Changes to an antibody Fv against Alba

The target was the DNA/RNA-binding protein Alba from Thermoproteota.

Target sequence: MAVEENVVVIGKKPVTDYVLAAILLFNEGYDEVIIKGQGNNVSKAVDVYNALANRLQDGIELVDVKIDSVERGRRLVPVIEIKVRRKIV

Starting Fv, numbered sequentially along each chain: VH: QVQLVQSGAEVKKPGASVKVSCKGSGYLIKFFYIHWVRQAPGQRLEWIGEIYPLEDRIKYNQKFKGRVTLTVDISASTAYMELSSLRSEDTAVYYCARLLGTRGFNIWGQGTLVTVSS VL: DVVMTQSPLSLPVTPGEPASISCRSSQSLLYSNGKTYLNWYLQKPGQSPQLLIYGASNRASGVPDRFSGSGSGTDFTLKISRVEAEDVGVYYCMQSFQLPFTFGQGTKVEIK

Structure prediction before any mutation:
Amino acid sequence: MAVEENVVVIGKKPVTDYVLAAILLFNEGYDEVIIKGQGNNVSKAVDVYNALANRLQDGIELVDVKIDSVERGRRLVPVIEIKVRRKIV
Amino acid sequence: QVQLVQSGAEVKKPGASVKVSCKGSGYLIKFFYIHWVRQAPGQRLEWIGEIYPLEDRIKYNQKFKGRVTLTVDISASTAYMELSSLRSEDTAVYYCARLLGTRGFNIWGQGTLVTVSS
Amino acid sequence: DVVMTQSPLSLPVTPGEPASISCRSSQSLLYSNGKTYLNWYLQKPGQSPQLLIYGASNRASGVPDRFSGSGSGTDFTLKISRVEAEDVGVYYCMQSFQLPFTFGQGTKVEIK
């Protein structure tokens, strides 16, 4: 499996870290970034998207949101993937 | 400019451990993968592992089976590779490198020669 | 592990002439996102490797346009349209399609 290069996986670090990670990926030349949250981090992934959108305003667009579940033991763990595209003015 | 500066050459006996440092400057080390690669004399380059501090992600080449440990000190902007239970075949130049996705290893450290001899 | 095979392993060249290096992977390096996880590096004598080509065909920043990469799937080629004295060293292909990342044997390019 190839290393997924444009995915920001949300964990326990501050929201601002993940916002900066997305911005750094755009600065390195990626056109799209995926914000991915699982389990307790699904709502936090939305927080990261909202903070990113607030910071970059018309500089980005929401492309797609995937809502899914994965099985971990006896539980279904929710998953969200928020795809954001850099806009070129 | 982005730089990776490694610690100096090391001479070790078999069974010892070595810890090589890789200091990053000109960028925020927390937000990028650091990979470790080595090159034994006359041999091809060999991938050792990767560390990505933002996601607490560490992966190792199974060839090293628990002998390698990768860490990062974010406040010092320094990545470390420790290789234990050294053998003579571990004699190599060890490199750290920064990966940028499909764009490969665009920044490399200068290399650290580790010599394992009796 | 993905096996990377280069040919030739030694390539003596005359300055001003073209050079071509082949790299073959034991499995496709084309991922479902449409990107190819094949890179080329040059290791000049006494130096760290430096990135030349990423994604099979894209020149890294600062790499002269005499270097070009081509291929997809399992067969890849690095070409130097006019070899210069500063191009001597060992050229490596590398796959970043899956862990562990693996390199070819290297192709030593030297002036004859």
């Amino acid at each position: 499996m190839a290393v997924e290069e444009n995915v920001v996986v949300i964990g326990k670090k501050p929201v601002t870290d993940y916002v900066l990670a997305a911005i750094l990926l755009f600065n390195e030349g990626y056109d799209e970034v995926i914000i991915k949250g699982q389990g307790n981090n699904v709502s936090k992934a939305v927080d990261v998207y909202n903070a990113l959108a607030n910071r970059l305003q018309d500089g980005i667009e929401l492309v797609d949101v995937k809502i899914d579940s994965v099985e971990r033991g006896r539980r279904l763990v929710p998953v969200i993937e928020i795809k954001v595209r850099r806009k070129i003015v | 400019q982005v730089q990776l500066v490694q610690s100096g050459a090391e001479v070790k006996k078999p069974g010892a451990s070595v810890k090589v440092s890789c200091k990053g400057s000109g960028y925020l080390i927390k937000f990028f993968y650091i990979h470790w690669v080595r090159q034994a004399p006359g041999q091809r380059l060999e991938w050792i592992g990767e560390i990505y501090p933002l996601e607490d992600r560490i992966k190792y080449n199974q060839k090293f089976k628990g002998r390698v440990t990768l860490t990062v000190d974010i406040s010092a902007s320094t990545a470390y590779m420790e290789l234990s239970s050294l053998r003579s075949e571990d004699t190599a130049v060890y490199y750290c490198a920064r990966l940028l996705g499909t764009r490969g290893f665009n920044i490399w450290g200068q290399g650290t020669l580790v010599t394992v001899s009796s | 592990d993905v096996v990377m095979t280069q040919s030739p392993l030694s390539l003596p060249v005359t300055p001003g002439e073209p050079a071509s290096i082949s790299c073959r992977s034991s499995q496709s390096l084309l991922y479902s996102n449409g990107k190819t996880y094949l890179n080329w590096y040059l290791q000049k004598p006494g130096q760290s490797p430096q990135l030349l080509i990423y994604g099979a065909s894209n020149r890294a920043s600062g790499v002269p346009d005499r270097f070009s990469g081509s291929g997809s799937g399992t067969d890849f080629t690095l070409k130097i349209s006019r070899v210069e004295a500063e191009d001597v060293g060992v050229y490596y292909c590398m796959q970043s399609f899956q862990l562990p990342f693996t390199f070819g044997q290297g192709t030593k390019v030297e002036i004859k």

All structures were modelled, and all effects on binding were predicted from those models rather than measured.

1. The first mutant changed VH Leu28 to Trp, VH Tyr33 to Ile and VL Tyr37 to Leu. The leucine had grazed target Leu20, while the VH and VL tyrosines had rested on target Val3 and Ala2, respectively. Predicted binding was reduced, and the starting Fv remained the working design. The complex could not be modelled reliably. Losing aromatic packing at the target's N-terminus may have mattered, as may the added bulk of tryptophan.

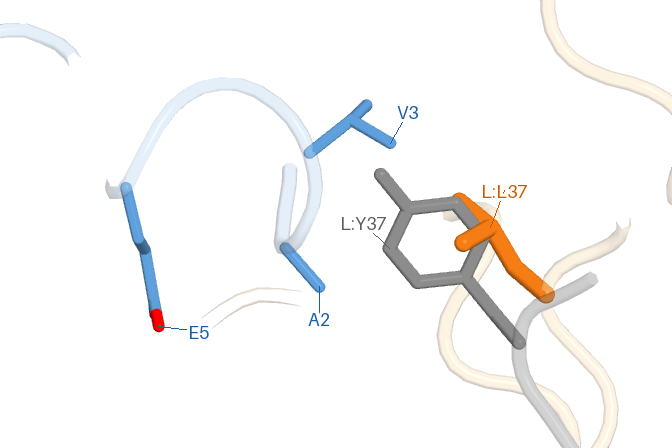
VL Tyr37 to Leu near target Ala2, Val3 and Glu5, with the old side chain gray, the new one orange and target residues blue. Only one of the repeated predictions is pictured each time, with dashes for its possible hydrogen bonds; the text follows the consensus of the predictions, so the two can differ.

2. VH Phe105, a CDR-H3 residue with no consistent target contact, was changed to Lys. The modelled interaction got stronger, and this mutant became the working design. The lysine lay against target Glu28, which VH Leu100 stopped touching, and VL Tyr37 gained a hydrogen bond to target Glu4. A flexible, positively charged side chain probably suited this acidic patch better than a neutral ring.

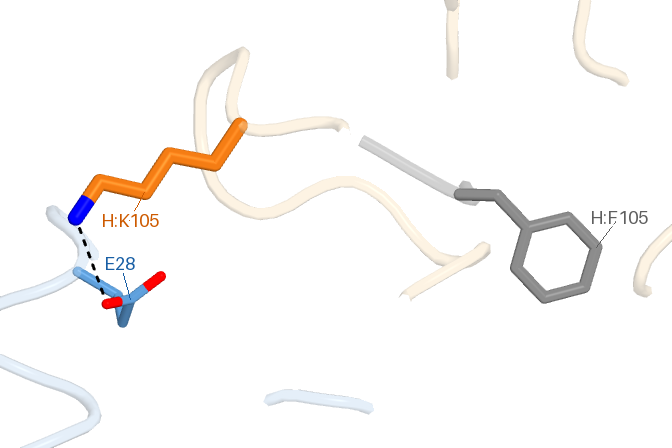
VH Phe105 to Lys beside target Glu28, with the earlier binder superimposed on the new pose.

3. In VH, Phe31 to Ser and Phe32 to Met were combined with Gly101 to Ser. Phe31 had covered target Asp17, Leu20, Ala21 and Leu24 on one helical face, Phe32 had touched target Leu24 and Glu28, and the glycine backbone had hydrogen-bonded to target Glu5. The mutant was far inferior by the score and was dropped. It gave no dependable pose. Stripping both rings from the helix was a plausible cause, although the changes were not separated.

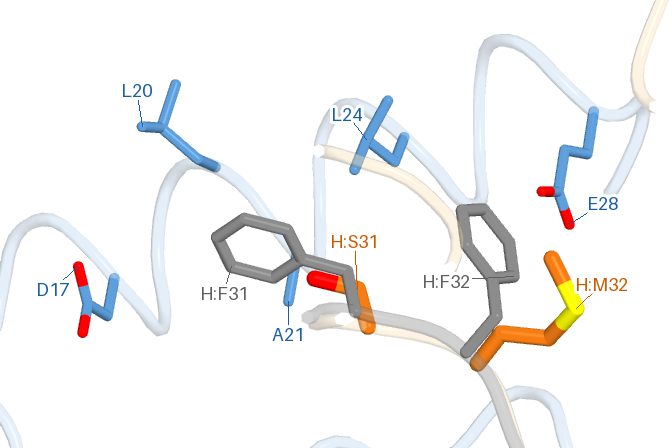
VH Phe31 to Ser and VH Phe32 to Met, with target Asp17, Leu20, Ala21, Leu24 and Glu28.

4. This mutant carried VH Phe32 to Ile, VH Leu54 to Val and VL Asn33 to Gln. The phenylalanine had contacted target Leu24 and Glu28, the leucine had leaned on target Tyr18, and the asparagine had hydrogen-bonded to target Glu4. Predicted binding was greatly reduced, so the working design stood. No new contacts could be assigned with confidence. Each change preserved hydrophobic or polar character, which suggested that shape or reach mattered at one or more of these sites.

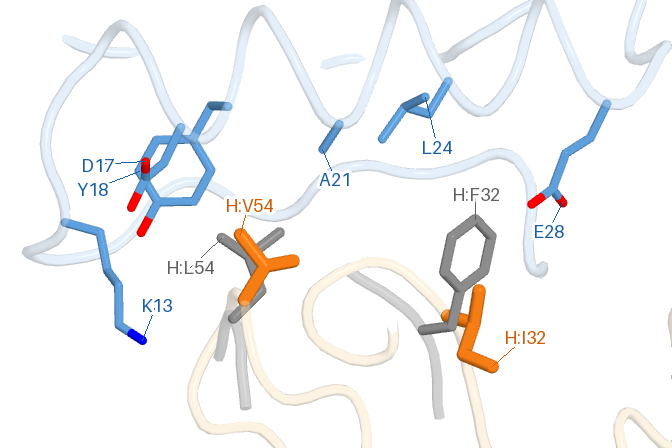
VH Leu54 to Val and VH Phe32 to Ile among target residues including Tyr18, Leu24 and Glu28.

5. The next changes, all in VH, were Phe31 to Tyr, Phe32 to Ser and Thr102 to Tyr. The phenylalanines had lined the target helix from Asp17 to Glu28, and the threonine had touched target Tyr30. The combination was predicted to diminish binding sharply and was not kept. Its placement on the target was uncertain. Lost packing at VH position 32 or crowding by either tyrosine could have been responsible.

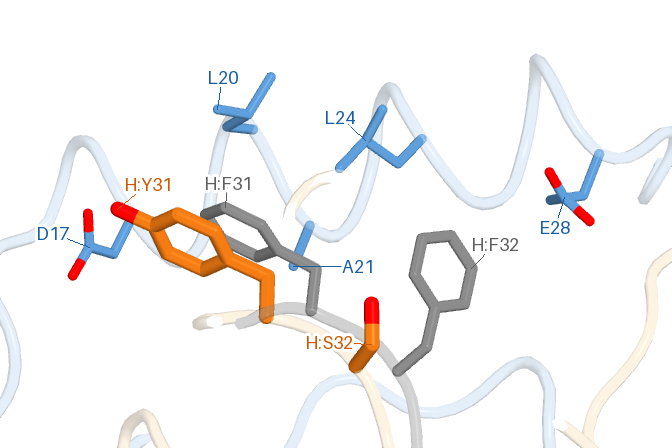
VH Phe31 to Tyr and VH Phe32 to Ser, overlaid on the earlier pose, with target Asp17, Leu20, Ala21, Leu24 and Glu28.

6. VH Phe32 to Ser was paired with VH Tyr33 to Phe. The first ring had sat against target Leu24 and Glu28, the second against target Val3. The modelled interaction got weaker, and the mutant was set aside. Neither new residue held a lasting contact. Serine was probably too short to reach the helix, while the cost of removing the tyrosine hydroxyl could not be judged separately.

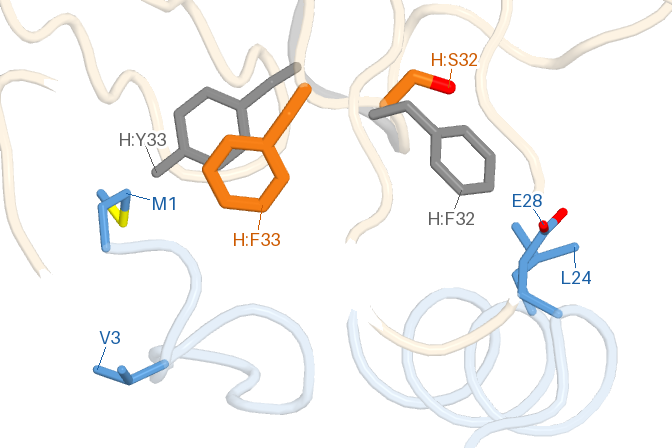
VH Tyr33 to Phe and VH Phe32 to Ser, with target Met1, Val3, Leu24 and Glu28.

7. In VL, Tyr31 was changed to Met and Phe97 to Leu. The tyrosine had lain against target Met1 and Ala2, and the phenylalanine had shared a main-chain hydrogen bond with target Ala2. Predicted binding was improved, and both changes entered the working design. VL Met31 touched only target Met1, VL Leu97 kept the main-chain bond, and VL Tyr37 gained packing against target Glu4. That bond needed no ring, and smaller side chains may have let the target's N-terminus settle better, though neither change could be credited alone.

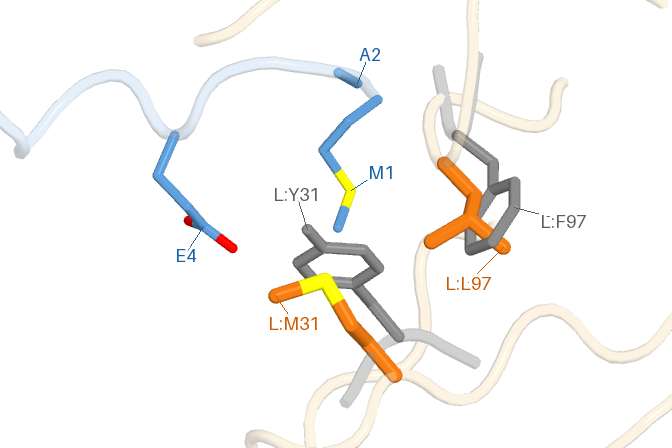
VL Phe97 to Leu and VL Tyr31 to Met around target Met1, Ala2 and Glu4.

8. VH Phe31, which covered target Asp17, Leu20, Ala21 and Leu24, was changed to Met on its own. The mutant proved far inferior by the score and was discarded. Methionine reached the same target residues, so the pattern of contacts did not explain the loss. A rigid, flat ring may have fitted this largely nonpolar surface more closely than a flexible chain.

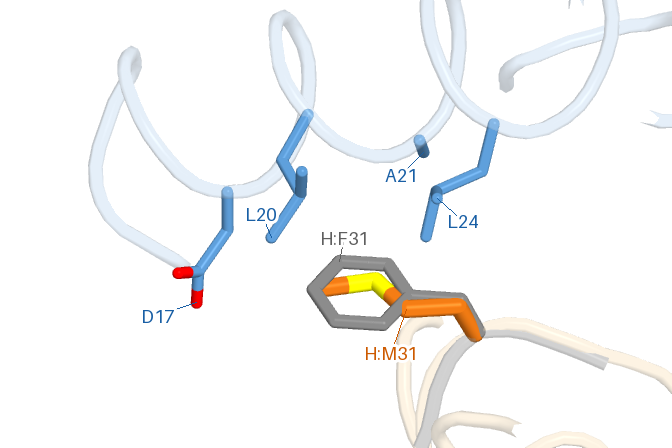
VH Phe31 to Met facing target Asp17, Leu20, Ala21 and Leu24.

9. VH received Arg98 to His, Leu100 to Asn and Gly101 to His. The arginine had formed salt bridges with target Glu5 and Glu28. Target Glu5 had also met the leucine side chain and hydrogen-bonded to the glycine backbone. The modelled interaction got much weaker, and none of the changes was retained. VH His98 and Asn100 both hydrogen-bonded to target Glu28, but VH His101 only brushed target Glu5. VL Lys35 lost a salt bridge to target Glu4, and VH Arg103 came close to the like-charged target Arg86. The new hydrogen bonds apparently could not offset the poorer charge pairing.

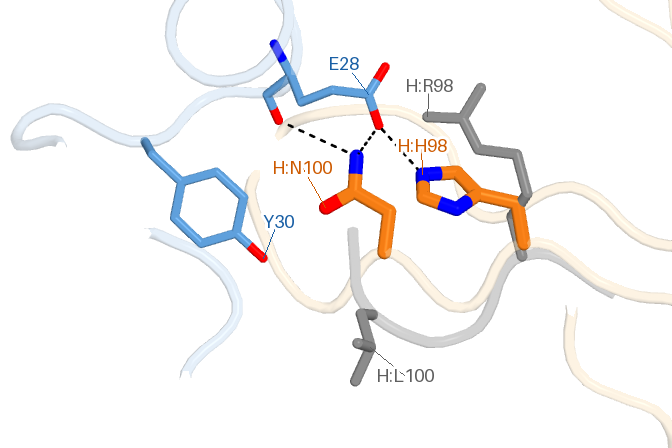
VH Leu100 to Asn and VH Arg98 to His near target Glu28 and Tyr30, with the earlier binder superimposed on the new pose.

10. VH Phe31 to His was tested with VH Arg98 to Glu, replacing the ring on the target helix and the salt-bridge partner of target Glu5 and Glu28. Predicted binding was severely reduced, leaving the working design as it was. No trustworthy complex emerged. Glutamate would be expected to repel the acidic patch, and histidine may have been too polar for the surface around target Leu20 and Leu24.

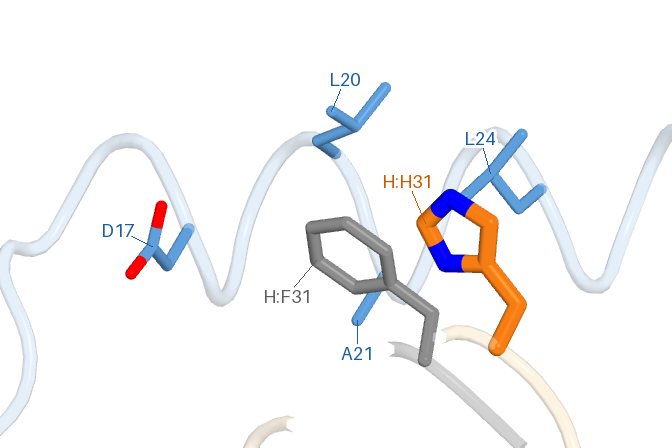
VH Phe31 to His, overlaid on the earlier pose, with target Asp17, Leu20, Ala21 and Leu24.

11. This mutant combined VH Glu55 to Met, VH Arg98 to Asp and VL Ser96 to Phe. The glutamate had touched target Val9 and hydrogen-bonded to its backbone, the arginine had paired with target Glu5 and Glu28, and the serine had skimmed target Ala2. By the score it was far inferior, and it went no further. VH Met55 lay against target Val8 and Val9, VL Phe96 still hardly reached target Ala2, and VH Asp98 had no stable partner. Bonds from CDR-H2 to target Lys12 and Lys13 were also lost. Charge reversal at VH position 98 seemed the likeliest cause, but was not isolated.

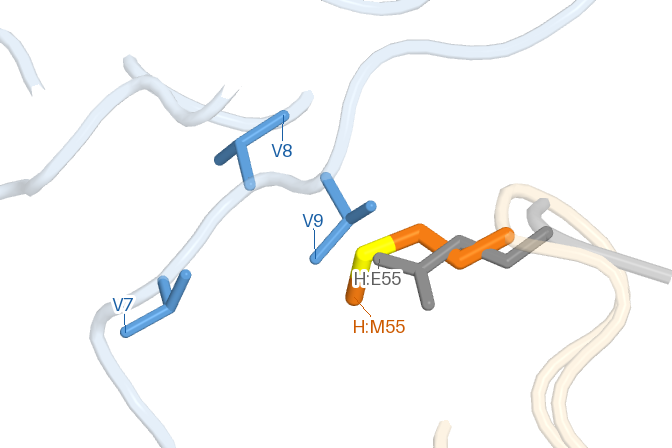
VH Glu55 to Met alongside target Val7, Val8 and Val9.

12. In VH, Glu55 to Asp was made together with Gly101 to Ala and Arg103 to Asn. The old residues had contacted target Val9, Glu5 and Gly29, respectively. The set was predicted to boost binding and was carried into the working design. VH Asp55 lay against target Tyr18 and hydrogen-bonded to it, and VH Ala101 kept the backbone bond to target Glu5. VH Asn103 touched target Tyr30 and, like VH Lys105, bonded to the backbone of target Glu28. VH Leu54 and Leu100 gained packing on target Lys13 and Glu28, respectively. These gains seemingly outweighed the loss of salt bridges from VH Asp56 to target Lys12 and Lys13.

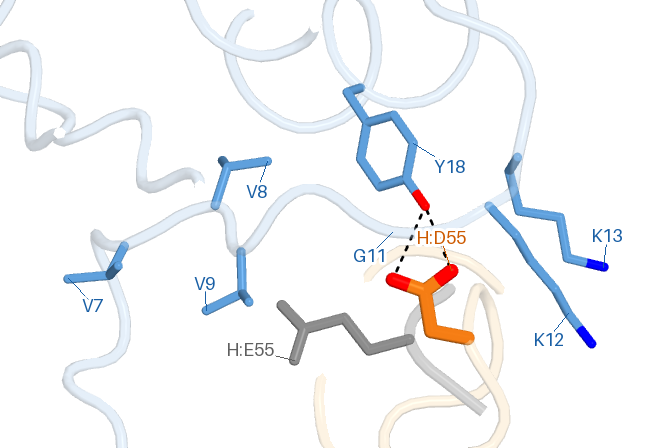
VH Glu55 to Asp among target residues including Val9, Lys12, Lys13 and Tyr18.

13. VH Phe31 to Trp was combined with VH Thr102 to Tyr. The phenylalanine had occupied its usual helical patch, and the threonine had hydrogen-bonded to target Tyr30. The modelled interaction got far weaker, and both changes were dropped. The binder could not be placed with any certainty. Either larger side chain might have overfilled its site.

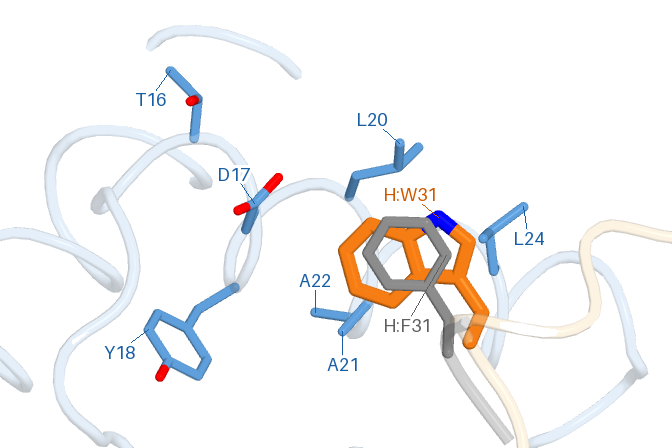
VH Phe31 to Trp, overlaid on the earlier pose, with target residues including Asp17, Leu20, Ala21 and Leu24.

14. VH Ala101, whose backbone hydrogen-bonded to target Glu5, was changed back to Gly. Predicted binding was essentially unchanged, and the working design kept alanine. Glycine made the same bond, so the methyl group appeared dispensable. The gain in mutant 12 therefore probably came from VH Asp55, VH Asn103 or both.

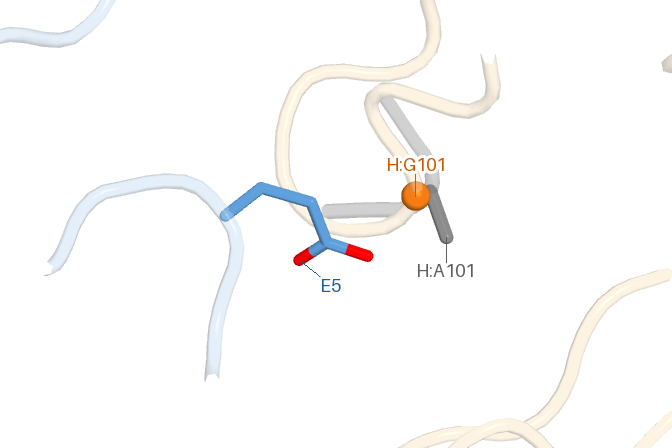
VH Ala101 to Gly next to target Glu5.

15. VH Lys105 was changed to Tyr. The lysine had engaged target Glu28 through packing, a salt bridge and a hydrogen bond to that residue's backbone. This was predicted to diminish binding greatly, and lysine stayed. The mutant yielded no reliable pose. Since phenylalanine had also been inferior here, the site seemed to prefer a slender cation to an aromatic ring.

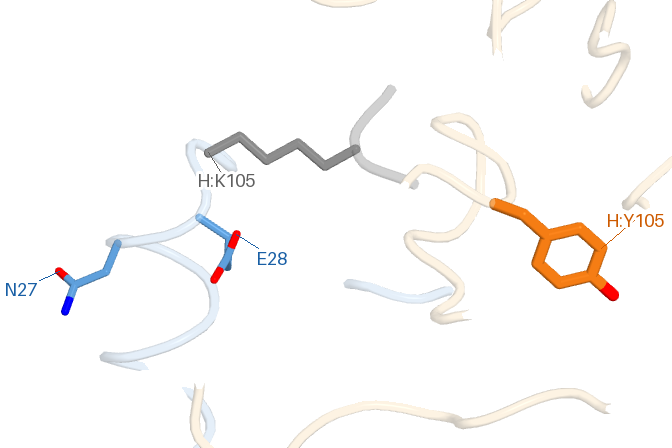
VH Lys105 to Tyr, overlaid on the earlier pose, with target Asn27 and Glu28.

16. VH Asp55, which touched and hydrogen-bonded to target Tyr18, was changed to Leu. The mutant was far inferior by the score, so aspartate was retained. Leucine rested on target Val9 instead. VH Phe32 lost its packing on target Leu24, as did VH Leu100 on target Glu5 and Glu28, although salt bridges to target Lys13 and Glu5 returned. The short polar link to target Tyr18 may have helped to seat the wider interface.

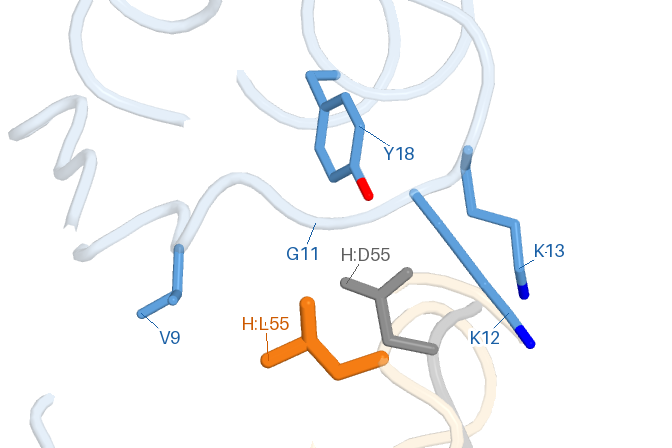
VH Asp55 to Leu, with target Val9, Gly11, Lys12, Lys13 and Tyr18.

The best design overall was mutant 12, far superior to the starting Fv by the score. It carried Glu55 to Asp, Gly101 to Ala, Arg103 to Asn and Phe105 to Lys in VH, with Tyr31 to Met and Phe97 to Leu in VL.

Final sequence: VH: QVQLVQSGAEVKKPGASVKVSCKGSGYLIKFFYIHWVRQAPGQRLEWIGEIYPLDDRIKYNQKFKGRVTLTVDISASTAYMELSSLRSEDTAVYYCARLLATNGKNIWGQGTLVTVSS VL: DVVMTQSPLSLPVTPGEPASISCRSSQSLLMSNGKTYLNWYLQKPGQSPQLLIYGASNRASGVPDRFSGSGSGTDFTLKISRVEAEDVGVYYCMQSLQLPFTFGQGTKVEIK

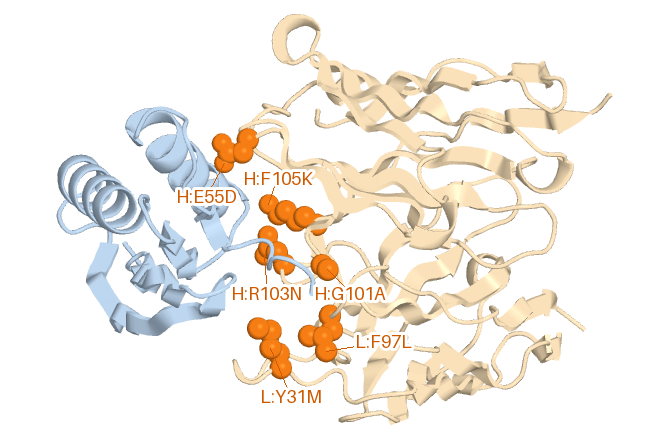
The whole final complex, with the target pale blue, the binder pale orange and side chains that differ from the start as orange spheres.

On the target helix, the predictions favored phenylalanines at VH positions 31 and 32, with VH Lys30 pairing with target Asp17. Around target Glu28 they favored positive charge, supplied by VH Arg98 and Lys105, accompanied by polar VH Thr102 and Asn103 near target Tyr30. Target Tyr18 was best served by a short hydrogen-bonding side chain, VH Asp55, beside hydrophobic VH Leu54. Either glycine or alanine sufficed at VH position 101, where the backbone bonded to target Glu5. At the target's N-terminus, VL Asn33 and Tyr37 hydrogen-bonded to target Glu4, VL Leu99 and Phe101 covered target Ala2, and VH Tyr33 covered target Val3.

Single changes argued against methionine at VH position 31, leucine at VH position 55 and an aromatic ring at VH position 105. Less directly, combined changes argued against replacing VH Phe32 or Arg98, putting polar or larger residues at VH position 31, and putting tyrosine at VH position 102. Overall, the predictions favored closely fitting rings on the helix and cations at the acidic patch, and hydrophobicity alone did not appear to substitute for either.